The target was Arabidopsis ubiquitin-related modifier 1 homolog 2: MQFTLEFGGGLELLCDSVKIHKVNINLLNDSDILTMKDLLSWVRTNLIKERPEMFMKGDTVRPGVLVLVNDCDWELSGQLDTTLEDKDVIVFISTLHGG

The starting binder was a nanobody: EVQLLESGGGEVQPGGSLRLSCAASGFTFSIYSHSWYRQAPGKQREWVSTIFDFGKPAYAESVKGRFTISRDNAKNTLYLQMSSLRAEDTAVYYCAASGDDPDLADEDDDGWREYWGQGTLVTVKP

The predicted pose of the binder on its target:
């Protein structure tokens, strides 16, 4: 599966100032489902180069980070349990709320 | 103390096979995602494969169909079966474990951990 990951609101600074990432994660079994939880774990290890606390707390995004899956707020699709499909566009945007 | 110890590296002919192992200790193996990474001389370390915490294997495009990741939770051991090896697969292979460990979380620590092994060399002869 190929995904487009976009970082905004300054989050791109955590990933070498690259705003848009095209990533390939190939599941072995067609019956397996990649979730947002799986993707976040992969992103933290593979794309976040510094200051991971500005992006994630525990296994989820920090409060004040907006998450859109194909232009829809992930709260509408199940947050960490959101199922991901090939060519999905995931957007992470930091807001200016204090931490 | 946490340890990840890779083994099984060596020298092979093109088209050959190797099985890498990574023995883990000092943390709760089953709740982490487990990965293989590799680094060729003069190149950046690259992701090879991950088995996620519910046993879902995933692969980089470059190794899909040739490599198989697996784990044995009872033995705290991660494996990488490599087949159809090519010269470009020559690298030091690292195992890694990452995840949110709730037993380690507190006010000052979110419980996230990343553990890395020392690496095992795989050489595919030209």
């Amino acid at each position: 599966m190929q995904f487009t990951l976009e970082f905004g609101g300054g989050l791109e600074l955590l990933c070498d100032s690259v705003k848009i990432h095209k990533v390939n994660i190939n599941l072995l079994n067609d019956s397996d489902i990649l979730t947002m939880k799986d993707l976040l774990s992969w992103v933290r290890t593979n794309l976040i180069k510094e200051r991971p606390e500005m992006f994630m707390k525990g296994d989820t995004v920090r409060p004040g980070v907006l998450v859109l899956v194909n232009d829809c707020d992930w709260e509408l699709s199940g947050q960490l349990d959101t199922t991901l499909e090939d060519k999905d566009v995931i957007v992470f945007i930091s807001t200016l709320h204090g931490g | 103390e946490v340890q990840l110890l890779e083994s099984g590296g060596g020298e092979v002919q093109p088209g050959g096979s190797l099985r890498l192992s990574c023995a883990a200790s000092g943390f709760t193996f089953s709740i982490y995602s487990h990965s293989w990474y590799r680094q060729a001389p003069g190149k950046q370390r690259e992701w090879v494969s991950t088995i996620f915490d519910f046993g879902k294997p995933a692969y980089a495009e470059s190794v899909k169909g040739r490599f198989t990741i697996s784990r044995d939770n009872a033995k705290n051991t991660l494996y990488l079966q490599m087949s159809s090896l090519r010269a470009e697969d020559t690298a030091v292979y690292y195992c890694a474990a990452s995840g949110d460990d709730p037993d380690l979380a507190d006010e000052d620590d979110d419980g996230w951990r990343e553990y890395w092994g020392q690496g095992t060399l795989v050489t595919v002869k030209p």

The site spanned a target strand around N26, the loop running on to L34, helical residues from K37 to N46, and a second loop around G58. The binder's CDR2 lay along the strand, first loop and nearby helix, its CDR3 reached the helix and second loop, and framework residues met both strand and helix. Numbering is sequential along each chain and follows no antibody scheme.

All structures and outcomes here were computed, and none was measured in an experiment. Each variant was built on, and compared with, the best design so far, called the incumbent.

## Variant 1: position 56

Swapping K to V at position 56 in CDR2 made the nanobody far less likely to bind, by the model. The lysine had rested against target D32, hydrogen-bonded to the backbone of I33 and formed a salt bridge with D38. Valine can make neither polar interaction, which may have mattered in this background, but the variant could not be placed reliably enough to tell. The starting design remained the incumbent.

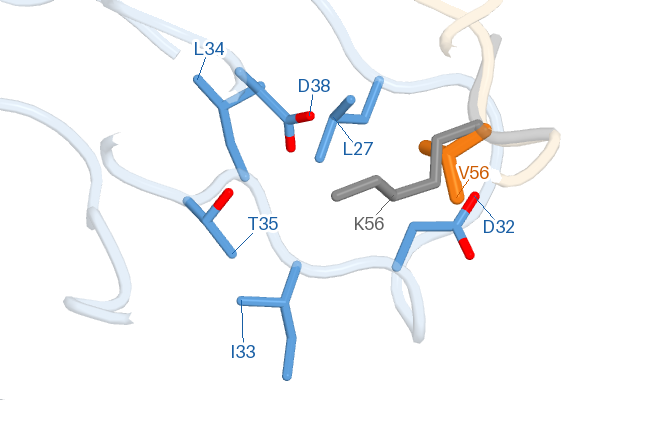
K to V at position 56, overlaid on the earlier pose, with the old side chain gray, the new one orange, and target D32, I33 and D38 among the residues in blue. Only one of the repeated predictions is pictured each time, with dashes for its possible hydrogen bonds; the text follows the consensus of the predictions, so the two can differ.

## Variant 2: position 54

The swap of F to S at position 54 in CDR2 scored above the incumbent and was carried forward. The phenylalanine had made no consistent contact, and the serine only grazed target D38. Replacing an unused hydrophobic ring with a small polar group may have suited this charged neighborhood, though the contacts explain little of the gain.

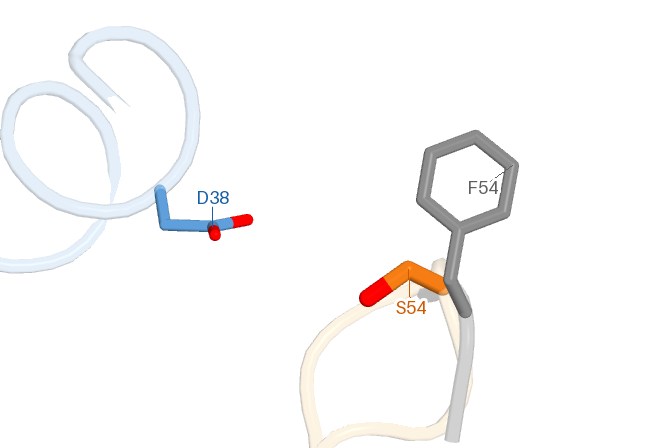
F to S at position 54, beside target D38.

## Variant 3: position 56

Changing K to M at position 56 brought a predicted gain, and this variant became the incumbent. Methionine gave up the salt bridge to target D38 and the hydrogen bond to I33, but kept the packing against D32 and I33 and extended it to L27 and L34. Next door, binder P57 lost a backbone hydrogen bond with target L28. A flexible nonpolar chain settling against two leucines plausibly outweighed those losses, so a salt bridge is not always the best use of a position.

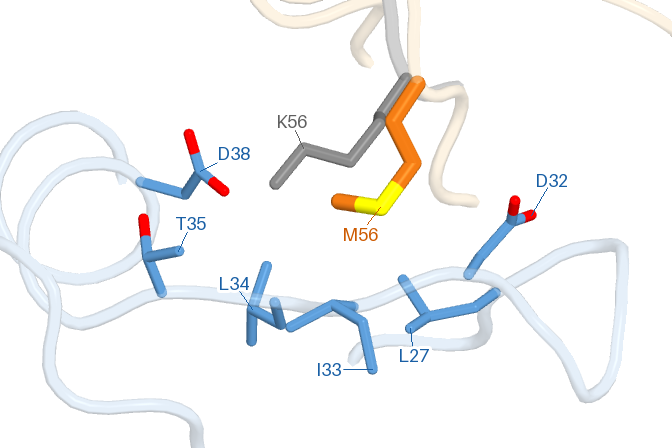
K to M at position 56, with target L27, D32, I33, L34 and D38.

## Variant 4: position 56

With M to Y at position 56, the design scored level with the incumbent, and methionine stayed. The tyrosine lay against target D32 and I33 but missed L27 and L34, while binder E114 gained a hydrogen bond to target T45 elsewhere. The loss and the gain may have offset each other.

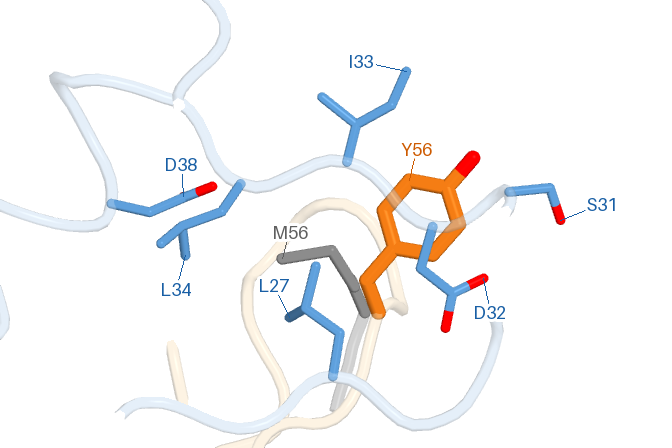
M to Y at position 56, near target L27, D32, I33 and L34.

## Variant 5: position 33

The prediction was essentially unchanged by S to D at position 33 in CDR1, so the swap was dropped. Serine had brushed target S41, and aspartate turned that into a hydrogen bond. A charged group must shed water to make such a bond, a cost that may have cancelled the benefit.

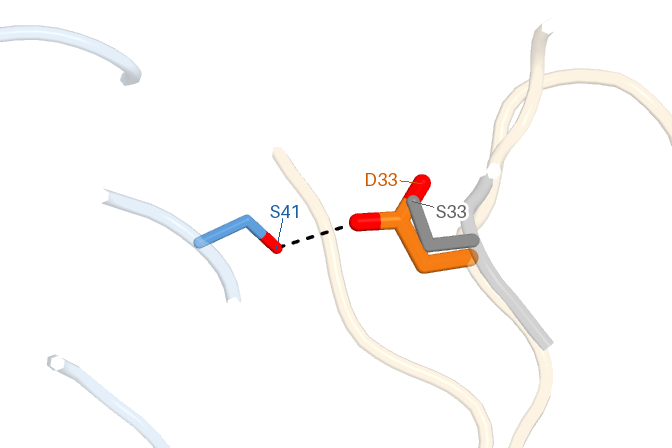
S to D at position 33, beside target S41.

## Variant 6: position 58

Swapping A to Y at position 58 in CDR2 caused a large predicted loss, and alanine was retained. The alanine had sat in light contact with I25, N26 and L27 of the target strand, and the tyrosine variant had no dependable docked structure. There was probably too little room for a ring so close to the strand. Light contact need not mean empty space.

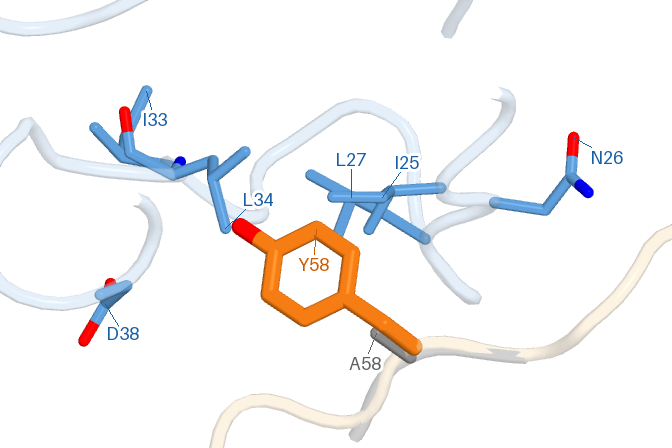
A to Y at position 58, overlaid on the earlier pose near target I25, N26, L27 and L34.

## Variant 7: positions 52 and 100

Together, F to H at position 52 in CDR2 and D to N at position 100 in CDR3 scored far below the incumbent, and neither was kept. Binder F52 had pressed against target L34 and D38, whereas histidine reached only D38. The asparagine held on to target G58 but lost D59, and binder Y37 no longer packed against target T45. Losing the hydrophobic contact with L34 was a plausible cause, but this pair alone could not assign the blame.

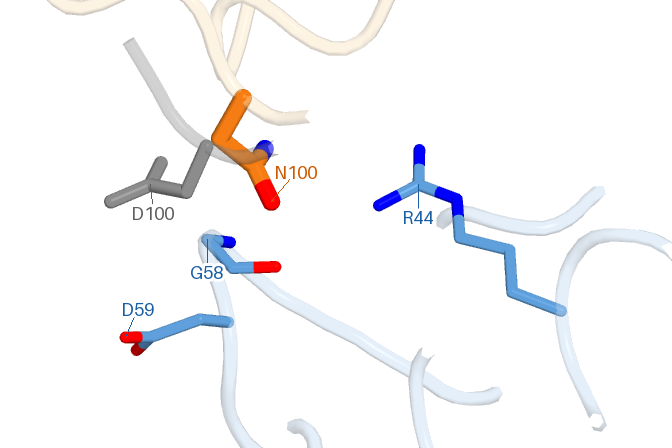
D to N at position 100, with target R44, G58 and D59.

## Variant 8: position 31

After I to S at position 31 in CDR1, the nanobody was about as likely to bind as before, by the model. Neither side chain engaged the target consistently, which probably explains why size and polarity made so little difference. The incumbent kept its isoleucine.

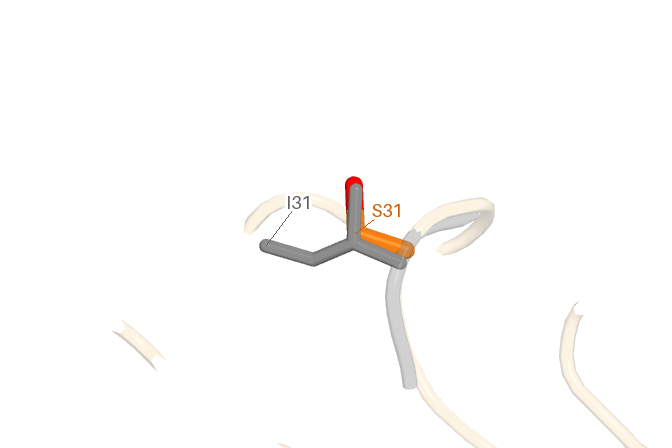
I to S at position 31, with no target residue near enough to be drawn.

## Variant 9: positions 52 and 112

Pairing F to R at position 52 with W to K at position 112 in CDR3 produced a large predicted loss, and both were discarded. Binder F52 had covered target L34 and D38, while W112 had spread across target S41, R44, G58 and D59. No reliable complex emerged once both rings were replaced by flexible, positively charged chains. Lost packing at either position could have been responsible.

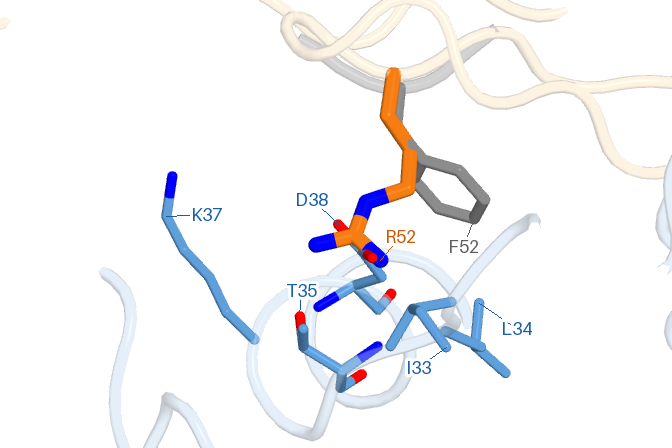
F to R at position 52, overlaid on the earlier pose near target L34, K37 and D38.

## Variant 10: position 52

The variant with F to Y at position 52 scored far below the incumbent and was set aside. Tyrosine adds only a hydroxyl to the ring that had lain against target L34 and D38, yet the model could no longer settle on a placement. This suggested a snug spot with little tolerance for extra bulk or polarity.

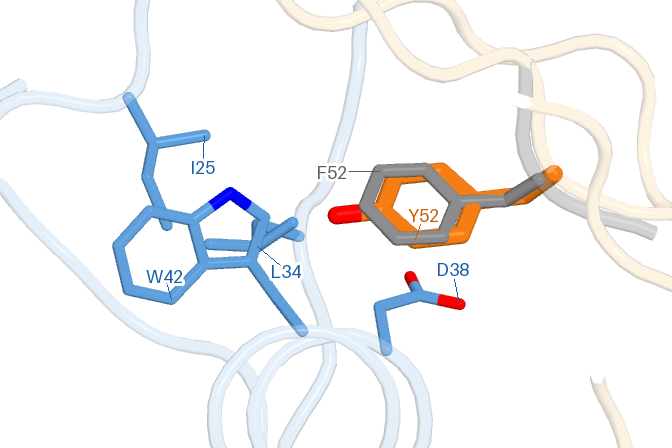
F to Y at position 52, overlaid on the earlier pose among target I25, L34, D38 and W42.

## Variant 11: positions 56 and 98

Combining M to V at position 56 with S to F at position 98 in CDR3 gave no clear predicted change, so the incumbent stood. Valine retained only target D32 from methionine's contacts. The phenylalanine packed against target S41 and T45, which serine had merely skimmed, while binder Y37 lost its packing on T45. The swaps may have balanced out. Valine was evidently tolerable here, unlike in variant 1, which had lacked both S54 and F98.

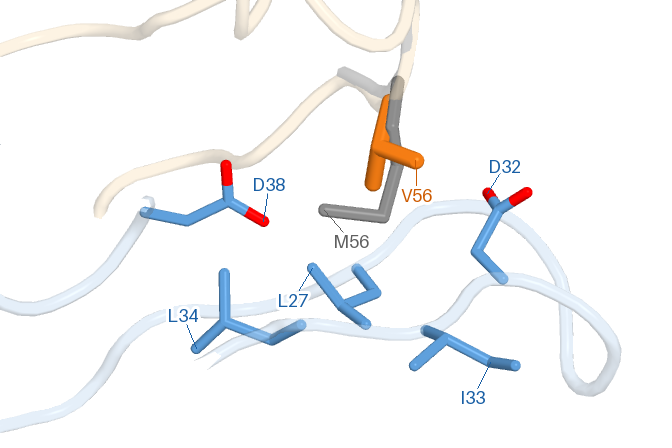
M to V at position 56, with target L27, D32, I33 and L34.

## Variant 12: positions 53 and 98

The swaps D to G at position 53 in CDR2 and S to Y at position 98 left the design less likely to bind, by the model, and were not kept. Glycine removed a salt bridge with target K37, along with an unfavorable approach to the like-charged D38. Tyrosine behaved much as phenylalanine had, meeting target S41 and T45 as binder Y37 lost T45. That resemblance pointed toward the missing salt bridge or glycine's added flexibility, though neither swap was tested alone.

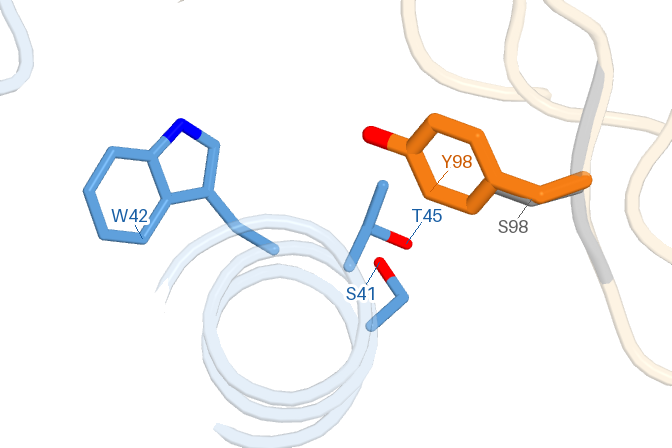
S to Y at position 98, facing target S41, W42 and T45.

## Variant 13: positions 59 and 112

Y to F at position 59 in CDR2, made alongside W to Y at position 112, roughly tied with the incumbent and did not replace it. Binder position 59 hydrogen-bonded to target N26 through its backbone, so phenylalanine preserved those bonds, and it also leaned on L28. The smaller ring at 112 kept target R44 but gave up S41, G58 and D59. Either those contacts mattered little or the other swap compensated.

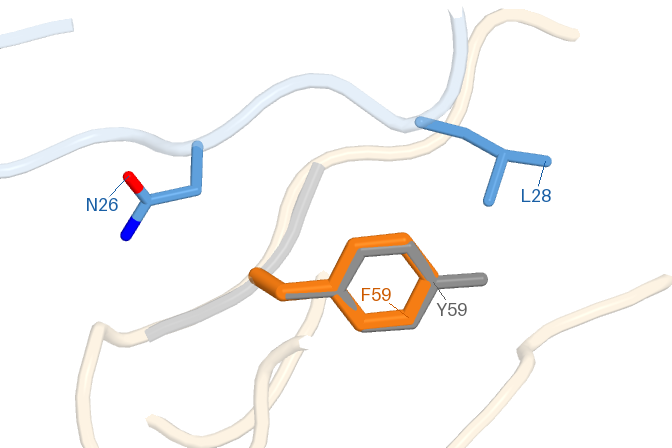
Y to F at position 59, beside target N26 and L28.

## Variant 14: position 52

On its own, R in place of F at position 52 made binding far less likely, by the model, and phenylalanine stayed. The variant yielded no trustworthy complex, presumably because a charged chain was a poor substitute for a ring against target L34, even with acidic D38 nearby. This swap was enough to account for the loss in variant 9, leaving the effect of lysine at 112 unknown.

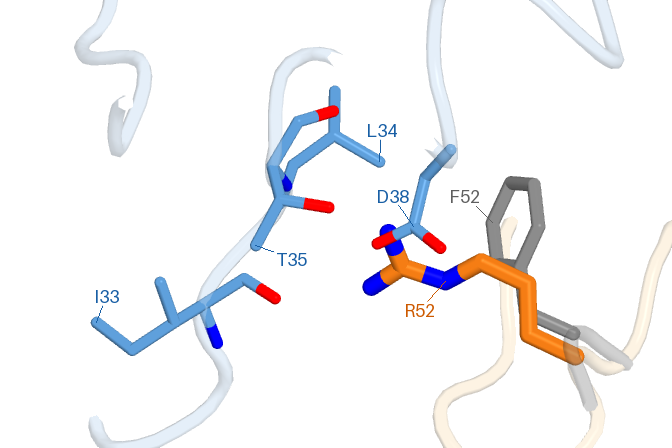
F to R at position 52, overlaid on the earlier pose near target I33, L34, T35 and D38.

## Variant 15: position 100

Changing D to S at position 100 was neutral in the prediction, and the incumbent held. The aspartate had touched target G58 and D59, bringing two negative charges together. Serine removed that repulsion but also lost the packing against D59, possibly an even trade.

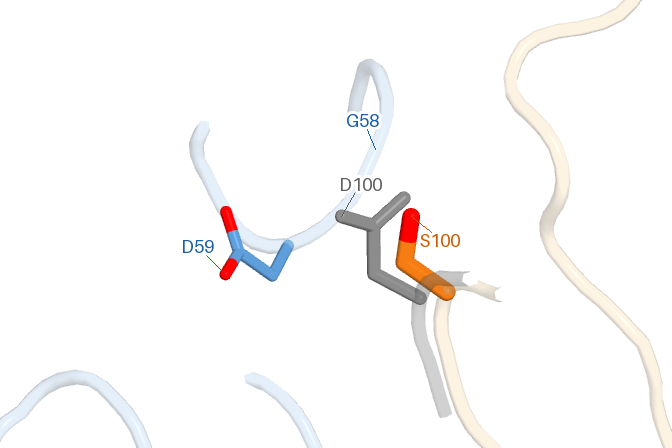
D to S at position 100, beside target G58 and D59.

## Variant 16: position 57

Swapping P to V at position 57 in CDR2 led to a predicted loss, so proline was retained. Both residues rested on target L28, and the contacts do not explain the difference. Proline restricts the backbone and may have helped hold CDR2 in a suitable shape.

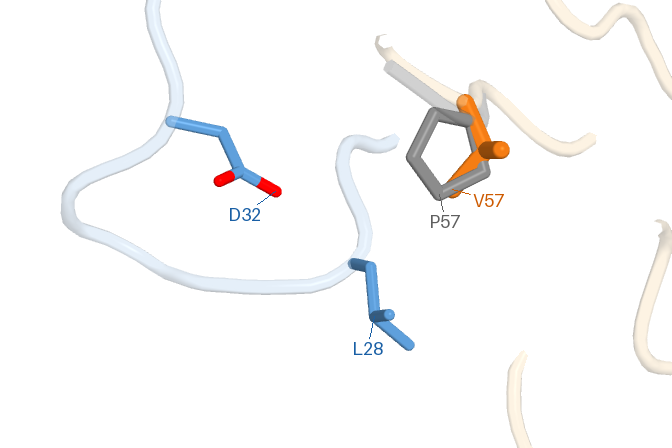
P to V at position 57, near target L28 and D32.

## Variant 17: positions 56 and 100

With M to V at position 56 and D to Y at position 100, the design scored above the incumbent and took its place. Valine again touched only target D32. Tyrosine packed against target G58 and D59 without aspartate's repulsion, while binder D110 lost its packing on target K57 and G58 and its hydrogen bond to the G58 backbone.

Unlike serine, tyrosine removed the charge and still covered both loop residues, which makes it a plausible source of the gain. It was never tested alone, however, so the credit belongs to the pair.

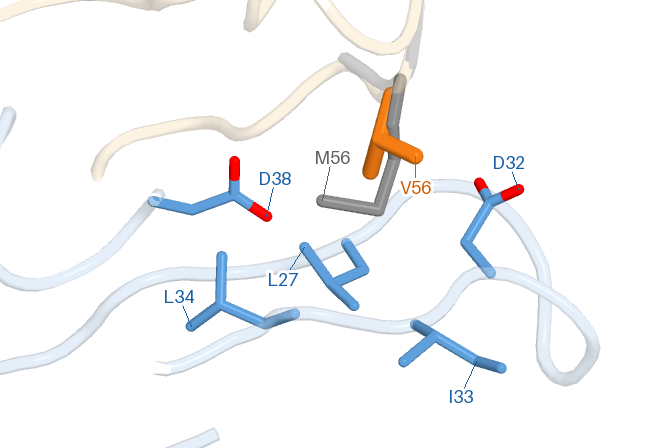
M to V at position 56, among target L27, D32, I33, L34 and D38.

## Variant 18: position 59

Y to D at position 59 scored on a par with the new incumbent and was not adopted. Aspartate kept the backbone-mediated hydrogen bonds to target N26 and the contact with L28. Nearby, binder F52 gained packing on target W42, A58 on target L27, and P57 regained its backbone bond with target L28. These extra contacts brought no predicted gain, and the position seemed to depend more on its backbone than on its side chain.

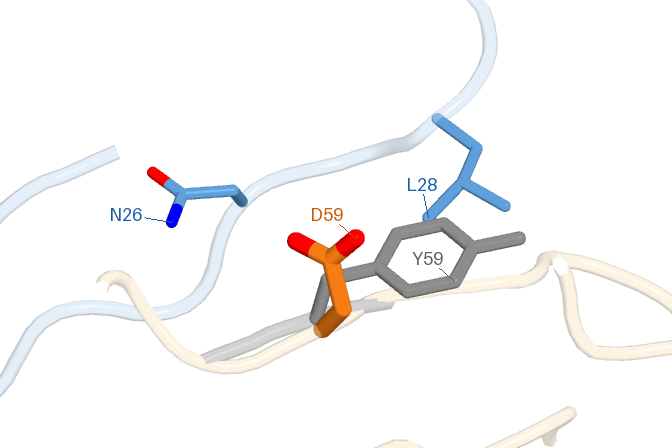
Y to D at position 59, with target N26 and L28.

## Variant 19: position 52

The single swap of F to H at position 52 gave a large predicted loss, leaving the incumbent in place. Histidine is smaller and more polar than the ring that had covered target L34 and D38, and the variant could not be docked with confidence. Aromatic character alone was apparently insufficient, which supported the suspicion that histidine had hurt variant 7.

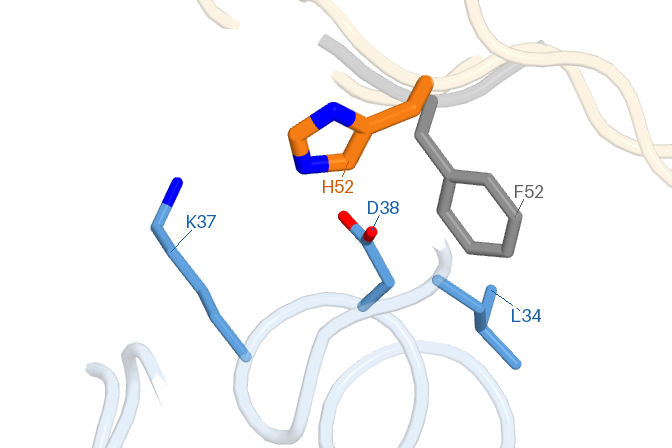
F to H at position 52, overlaid on the earlier pose near target L34, K37 and D38.

## The resulting design

The best design overall was variant 17: EVQLLESGGGEVQPGGSLRLSCAASGFTFSIYSHSWYRQAPGKQREWVSTIFDSGVPAYAESVKGRFTISRDNAKNTLYLQMSSLRAEDTAVYYCAASGYDPDLADEDDDGWREYWGQGTLVTVKP

It carried F to S at position 54, K to V at position 56 and D to Y at position 100. It scored far above the start, and its interface was predicted with confidence.

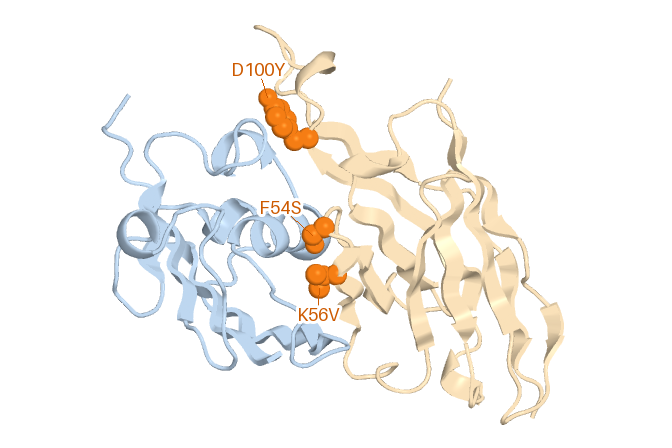
The whole final complex, with the target pale blue, the binder pale orange and the side chains that differ from the start as orange spheres.

## What the predictions favored

Above all, the predictions favored phenylalanine at binder position 52, against target L34 and D38. Around it they preferred a small residue at 58 beside the strand, proline at 57, serine over phenylalanine at 54, and probably an acid at 53 to pair with target K37. Position 56 depended on context: methionine beat lysine and tyrosine matched methionine, while valine fared well only in the company of other swaps.

In CDR3, the favored design placed an uncharged aromatic at 100 against target G58 and D59, with D110 and a ring at 112 meeting target R44. Framework Y37 and W47 lay against the helix, and E61 and K64 met target N26, although none of these four was varied. Binder positions 31, 33 and 59 tolerated the swaps tried without rewarding them.

The changes to avoid, by the model, were polar or charged replacements at 52, even tyrosine, along with bulk at 58 and giving up the proline at 57.